Q: How does a binder cover a greasy patch of strands while also satisfying the acidic side chains around it? That is the problem posed by this site on the C-deglycosylation enzyme beta subunit from Eubacteriales.

The target sequence is: MDFQAYNKIFVCKENIQNVKVEGTVIGYEFKIKYPSYRGTFLSCIEELRFKMDGEEIAKDDIYFCLNNKQFLLDELPECFKEYWFVREKATVRVMKAGGIESGEHELNAFMKHRIPYTGYFGQYLVLDSDVTDRLTAE

The starting 74-residue minibinder is: GFKSEEEREKAIDAVLVLYDAILKRIQRENGDEGSEEEKAEYRRRQVEILREKLIKMTKREIAKYVRDNLGFPQ

A model of the two together, with the target as the first chain:
């Protein structure tokens, strides 16, 4: 099975959207899907990182939104009971006063994740899913 | 943690912008009395109180505070 073929679903093609409270832009958001043939528990995500226009987005500015909950990225390894279904969109929200400028942007998304293993006992497979896509902010 | 005092101030300022916006929404939803000037002064005071709390926190503590008390809007 070519697990890297699923990298193409990782970054959803919806526009990046600014997030507003009472007319004030407080940040922006984009959507991702789990890049695999099946879902996972969040604890199987060992690392999740993003760059926007070549600049790393600080992990403590990121809120991973799934199952009507918001998670910090360094909490994911401890989320043993939170399941992310294949094809389900998670929202990545970024705290940034003023949000993101309209127009084209380059998003790099990186995930290191464990997957169930077959064929060899006592081992698991760790995959790096690393994609770069262009998204439009409106 | 923060890599510089500038990074720390920027992170705190972003949270305070969010807080001011939330207070503004609450004032509109509750139909608060008073002039726009009086309401703005109230928000400035509340923002100042929160700033004093945030400057005592680590970067991760601030992020948890936002999640738990302010909520990144849906």

A: Every structure and binding outcome here is computed, not measured. The binder's helix 1 lies across target V21, I26 and M95, with its basic residues meeting target E22. Helix 3 covers target Y63 and L72 and pairs arginines with target D74 and E75. In the following loop, binder F72 and P73 rest on the strands.

Q: True or false: L18M/A21L/K64R/Q74M weakens predicted binding.

A: True, and by a lot. No reliable pose emerges, so the new contacts are unknown. In the starting helix 1, L18 touches target I26 and M95, and A21 sits against target V21 and T24. Leucine might crowd that alanine's space, but no substitution is isolated.

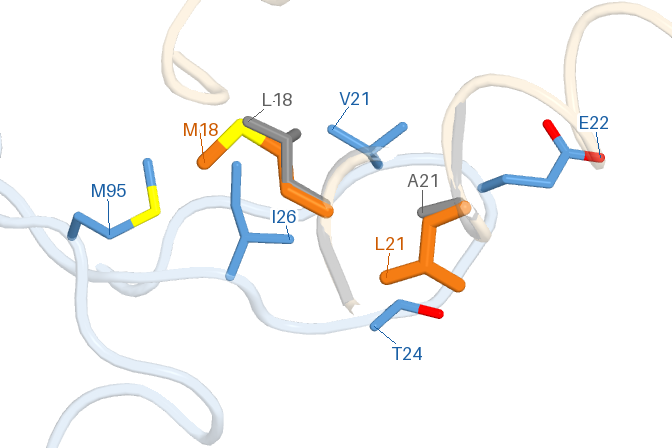
A21L and L18M overlaid near target V21, E22, T24, I26 and M95, with old side chains gray, new ones orange and target residues blue. Throughout, dashed lines are the polar contacts of just the one model drawn; the text follows the consensus of the predictions, so the two can differ.

Q: How does V15A, in helix 1, alter the interaction?

A: It enhances the predicted interaction, and this variant becomes the incumbent. Valine has no lasting target contact, while alanine grazes target M95. Binder K59 also gains a salt bridge to target D61, so the smaller side chain may let the helices settle differently.

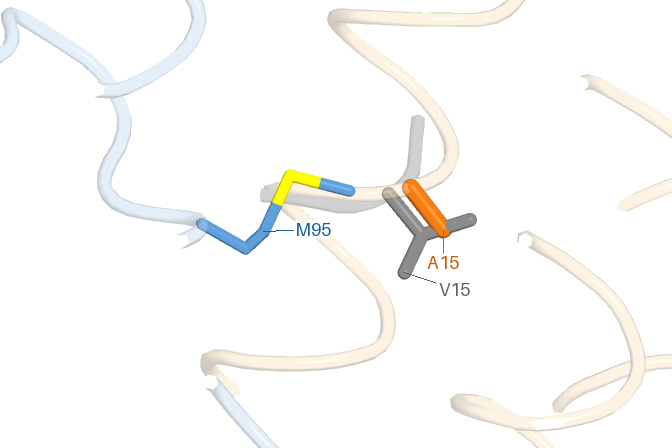
V15A beside target M95.

Q: True or false: adding L18V/A21L/R28K/F72L strengthens binding.

A: False; predicted binding gets far weaker. Binder F72 spans target V19, I26, Y63, R93, V94 and M95, whereas leucine keeps only Y63 and M95 and loses the backbone hydrogen bond to target Q70. Binder position 18 also lets go of target M95. Thinner hydrophobic coverage is a plausible cause.

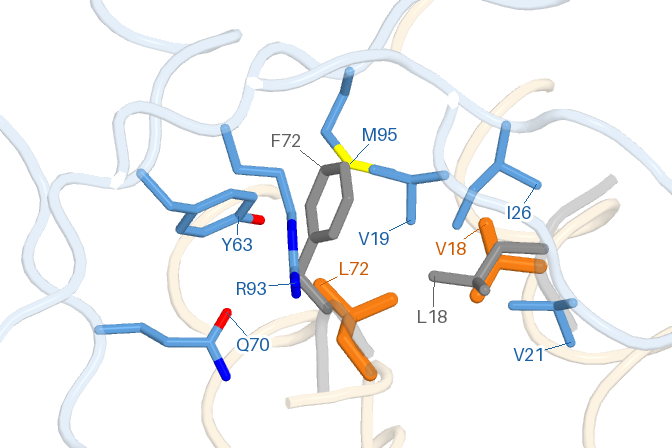
F72L and L18V among target V19, I26, Y63, R93 and M95.

Q: A colleague thinks I22Q/K24I/R25Y/V66M binds more poorly than the incumbent. Do the predictions agree?

A: Yes, far more poorly, with no dependable placement on the target. In the incumbent, K24 and R25 lie against target E22, and V66 in helix 3 meets target Y63 and M95. Removing positive charge beside an acid could hurt, as could lengthening the valine.

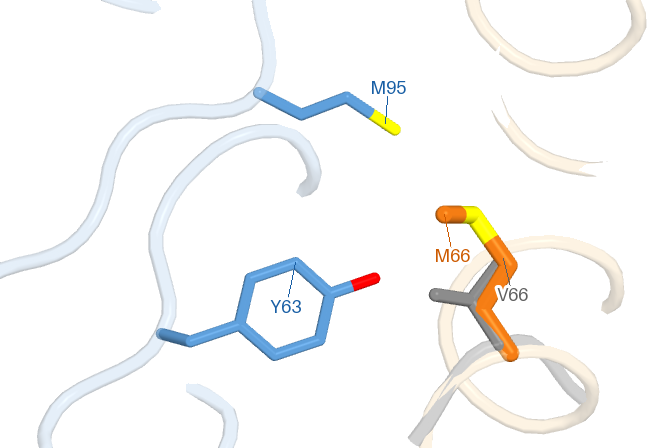
V66M with target Y63 and M95.

Q: True or false: A11T makes a weaker binder.

A: True, it is predicted to be weaker. Neither residue at this helix 1 position holds a steady target contact, so the contacts leave the result unexplained.

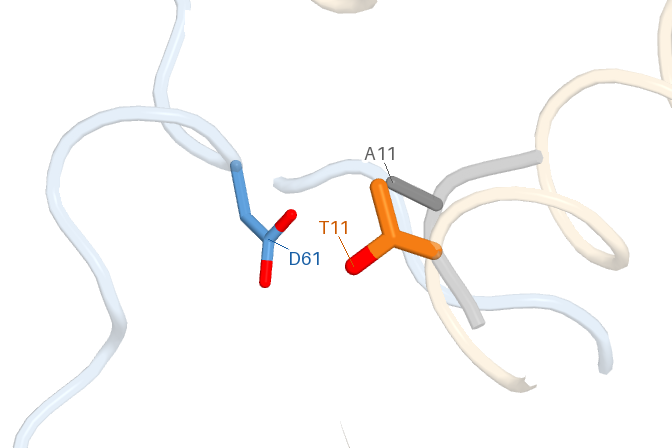
A11T with target D61.

Q: What does V66R/N69L/G71D/P73L do to the interaction?

A: It greatly diminishes the modelled interaction. Binder R66 trades valine's hydrophobic packing for polar bonds to target D60, D61 and Y63. In the loop, replacing P73 gives up target V19, I26 and the backbone hydrogen bond to R93. The new polar bonds, including one from binder D71 to target Q70, apparently cannot compensate.

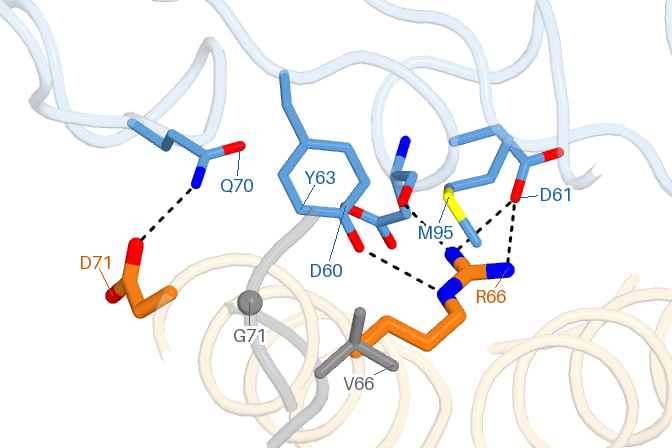
V66R and G71D with target D60, D61, Y63, Q70 and M95.

Q: True or false: A14S strengthens binding.

A: False; predicted binding is essentially unchanged, and the substitution is not kept. Serine rests against target M95 from helix 1 as alanine does, suggesting that either small residue fits.

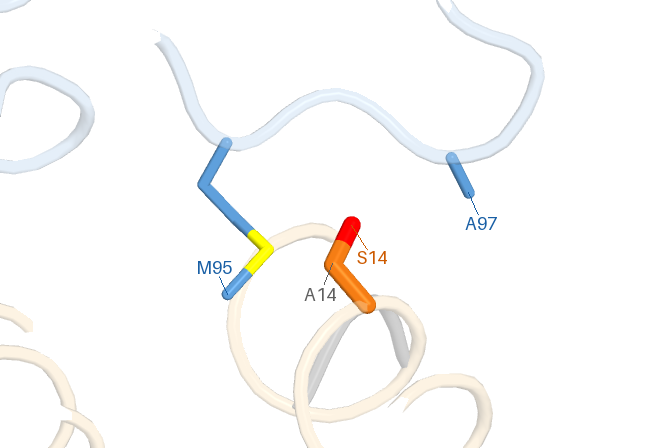
A14S near target M95 and A97.

Q: Is my colleague right to expect poorer binding from K64V?

A: No, computed binding is comparable, so the incumbent still carries only V15A. This helix 3 lysine merely brushes target L72 and E75, and valine brushes L72 alone. The charge seems to matter little here.

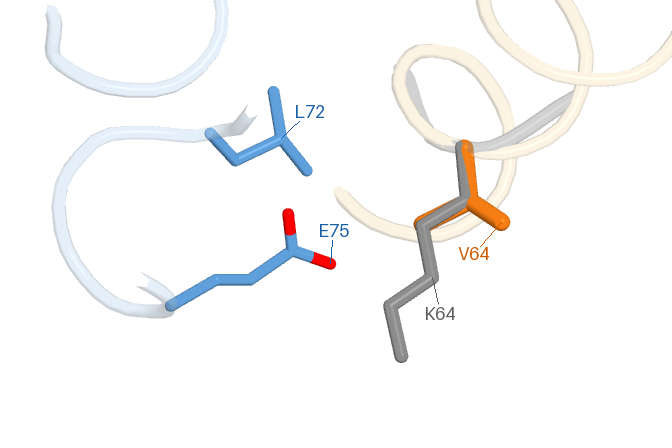
K64V near target L72 and E75.

Q: True or false: L18F/A21R/R25I/R67L weakens binding.

A: True, predicted binding falls sharply, and the pose moves. Binder R67 lies along target Y63 and Q70 and pairs with E75, while leucine there holds nothing steadily. Binder positions 21 and 25 also disengage, though F18 still reaches target M95. Losing anchors on both helices probably contributes.

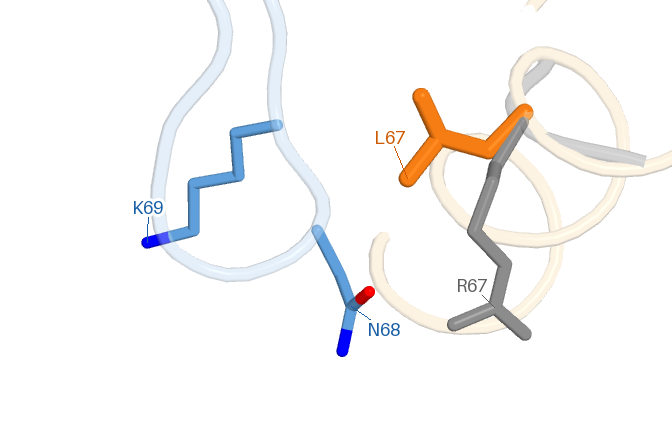
R67L in an overlay with target N68 and K69.

Q: How does D13N/A14S/L18F/K64V change the interaction?

A: The predicted interaction is enhanced, and all four substitutions join the incumbent. Binder F18 keeps leucine's contacts with target I26 and M95 and extends to V21. Binder S14 hydrogen-bonds to the backbone of target A97, and binder V17 now meets that residue too. Binder N13 and V64 only skim the surface. Since A14S and K64V are each neutral alone, the broader ring is an attractive explanation, but D13N or the combination could be responsible.

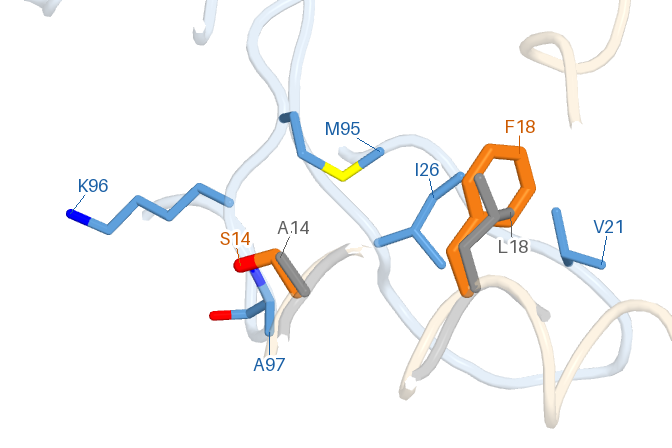
L18F and A14S with target V21, I26, M95, K96 and A97.

Q: True or false: S14M/K24H/R28K/A63V improves binding.

A: False; modelled binding is much weaker. Binder M14 spreads over target I26, M95, K96 and A97 but lacks serine's hydrogen bond. Meanwhile binder V17 loses target A97, and binder F18 loses target M95. Methionine may be displacing its neighbors, although the other substitutions could share the blame.

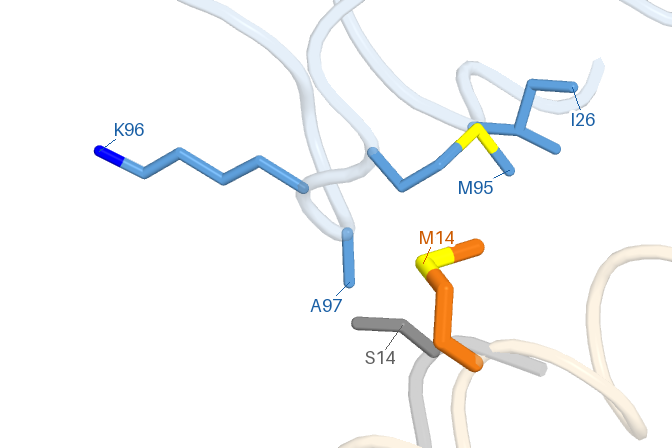
S14M among target I26, M95, K96 and A97.

Q: My colleague suspects that G1D binds more poorly than the incumbent. Is that so?

A: Yes, according to the prediction. Neither residue at the binder's amino terminus steadily touches the target, yet binder K59 and R60 lose their salt bridges to target D61 and D60, respectively. Any effect is presumably indirect.

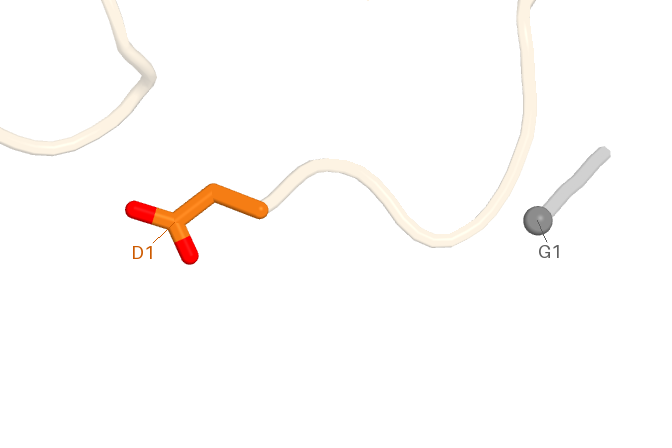
G1D in an overlay, with no target residue close enough to draw.

Q: True or false: R25M/K59N/A63S/R67I gives a weaker binder.

A: True, far weaker in the prediction, with no trustworthy pose. The variant strips away basic side chains facing target E22, D61 and E75, which probably spoils the charge match. It also adds a hydroxyl where binder A63 nestles against target D60 and L72.

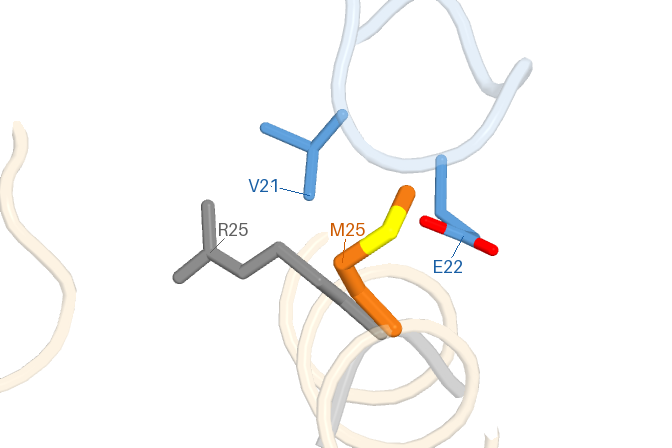
R25M overlaid near target V21 and E22.

Q: What effect does E7D have on the interaction?

A: It leaves the predicted interaction about the same and is not retained. Both acids, early in helix 1, lack a stable target contact, which fits the neutral result.

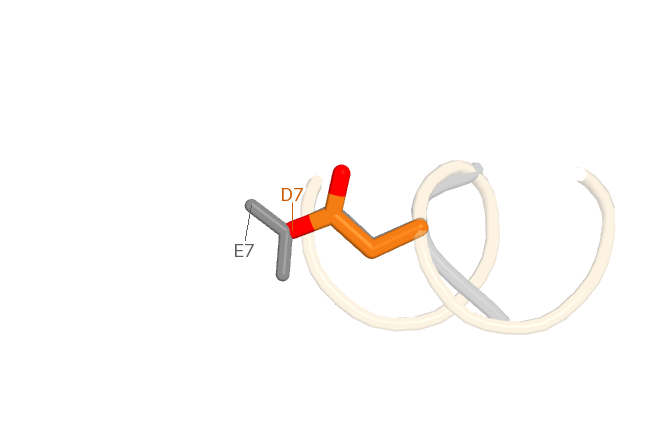
E7D, with no target residue near enough to show.

Q: True or false: S14E/K24Y/R60K/P73Y strengthens binding.

A: False; expected binding drops steeply. Binder R60 forms salt bridges with target D60, D74 and E75, while lysine keeps only the one to D74, perhaps because it lacks arginine's broad charged group. Binder E14 brings negative charge near target D61, and binder Y73 abandons proline's contacts with target V19, V21 and R93. Any of these could contribute.

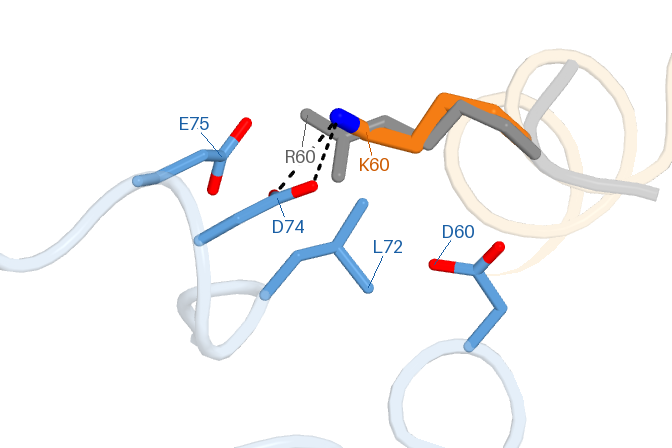
R60K with target D60, L72, D74 and E75.

Q: Does E7D/A11T/I22L/N69E bind more poorly, as my colleague supposes?

A: No, it is predicted to bind more strongly and becomes the incumbent. The substituted residues explain little. In helix 1, D7 sits near the like charge of target D61, T11 grazes target D61 and M95, and L22 brushes target V21 as isoleucine does. Binder E69, in helix 3, has no steady partner.

Elsewhere, binder S14 gains target K96 and binder R67 hydrogen-bonds to the backbone of target Q70, although binder F18 loses target M95 and binder R60 loses its salt bridge to target D60. A subtle resettling may be responsible. A11T alone is unfavorable in an earlier incumbent, so context appears to matter.

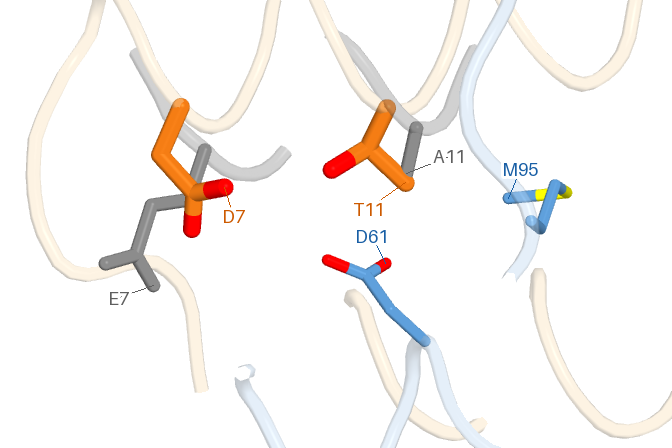
A11T and E7D with target D61 and M95.

Q: Which design is best overall?

A: The one carrying E7D/A11T/D13N/A14S/V15A/L18F/I22L/K64V/N69E. It is predicted to bind far better than the start, with a confidently modelled interface.

Its sequence is: GFKSEEDREKTINSALVFYDALLKRIQRENGDEGSEEEKAEYRRRQVEILREKLIKMTKREIAVYVRDELGFPQ

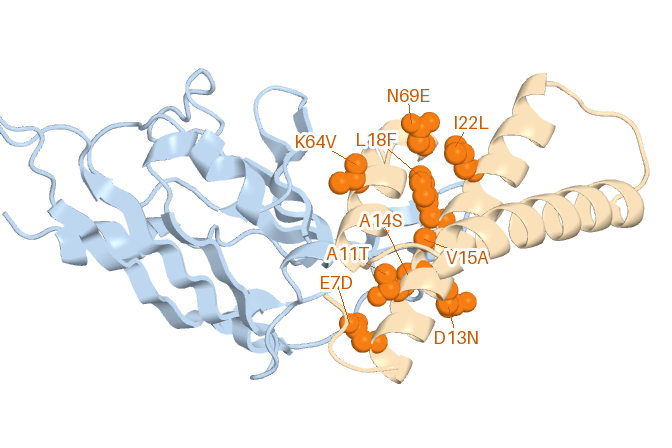
The whole final complex, with the target pale blue, the binder pale orange and side chains that differ from the start as orange spheres.

Q: What does this target want from a binder?

A: The predictions favor a hydrophobic center with basic edges. In the center, binder F18, V66, F72 and P73 together cover target V21, I26, Y63 and M95, and the loop makes backbone hydrogen bonds to target Q70 and R93. Small residues occupy the close approaches: binder S14 by the backbone of target A97, binder A21 against target V21 and T24, and binder A63 against target D60 and L72.

At the edges, the favored designs keep long, positive side chains. Binder K24, R25 and R28 surround target E22, while binder K59, R60 and R67 pair with target D61, D74 and E75.

The predictions disfavor variants that remove those charges, shrink binder F72, replace binder P73 or V66, or put bulk at the small positions. Those warnings all come from combined substitutions, so they are better read as a pattern to preserve than as verdicts on single residues.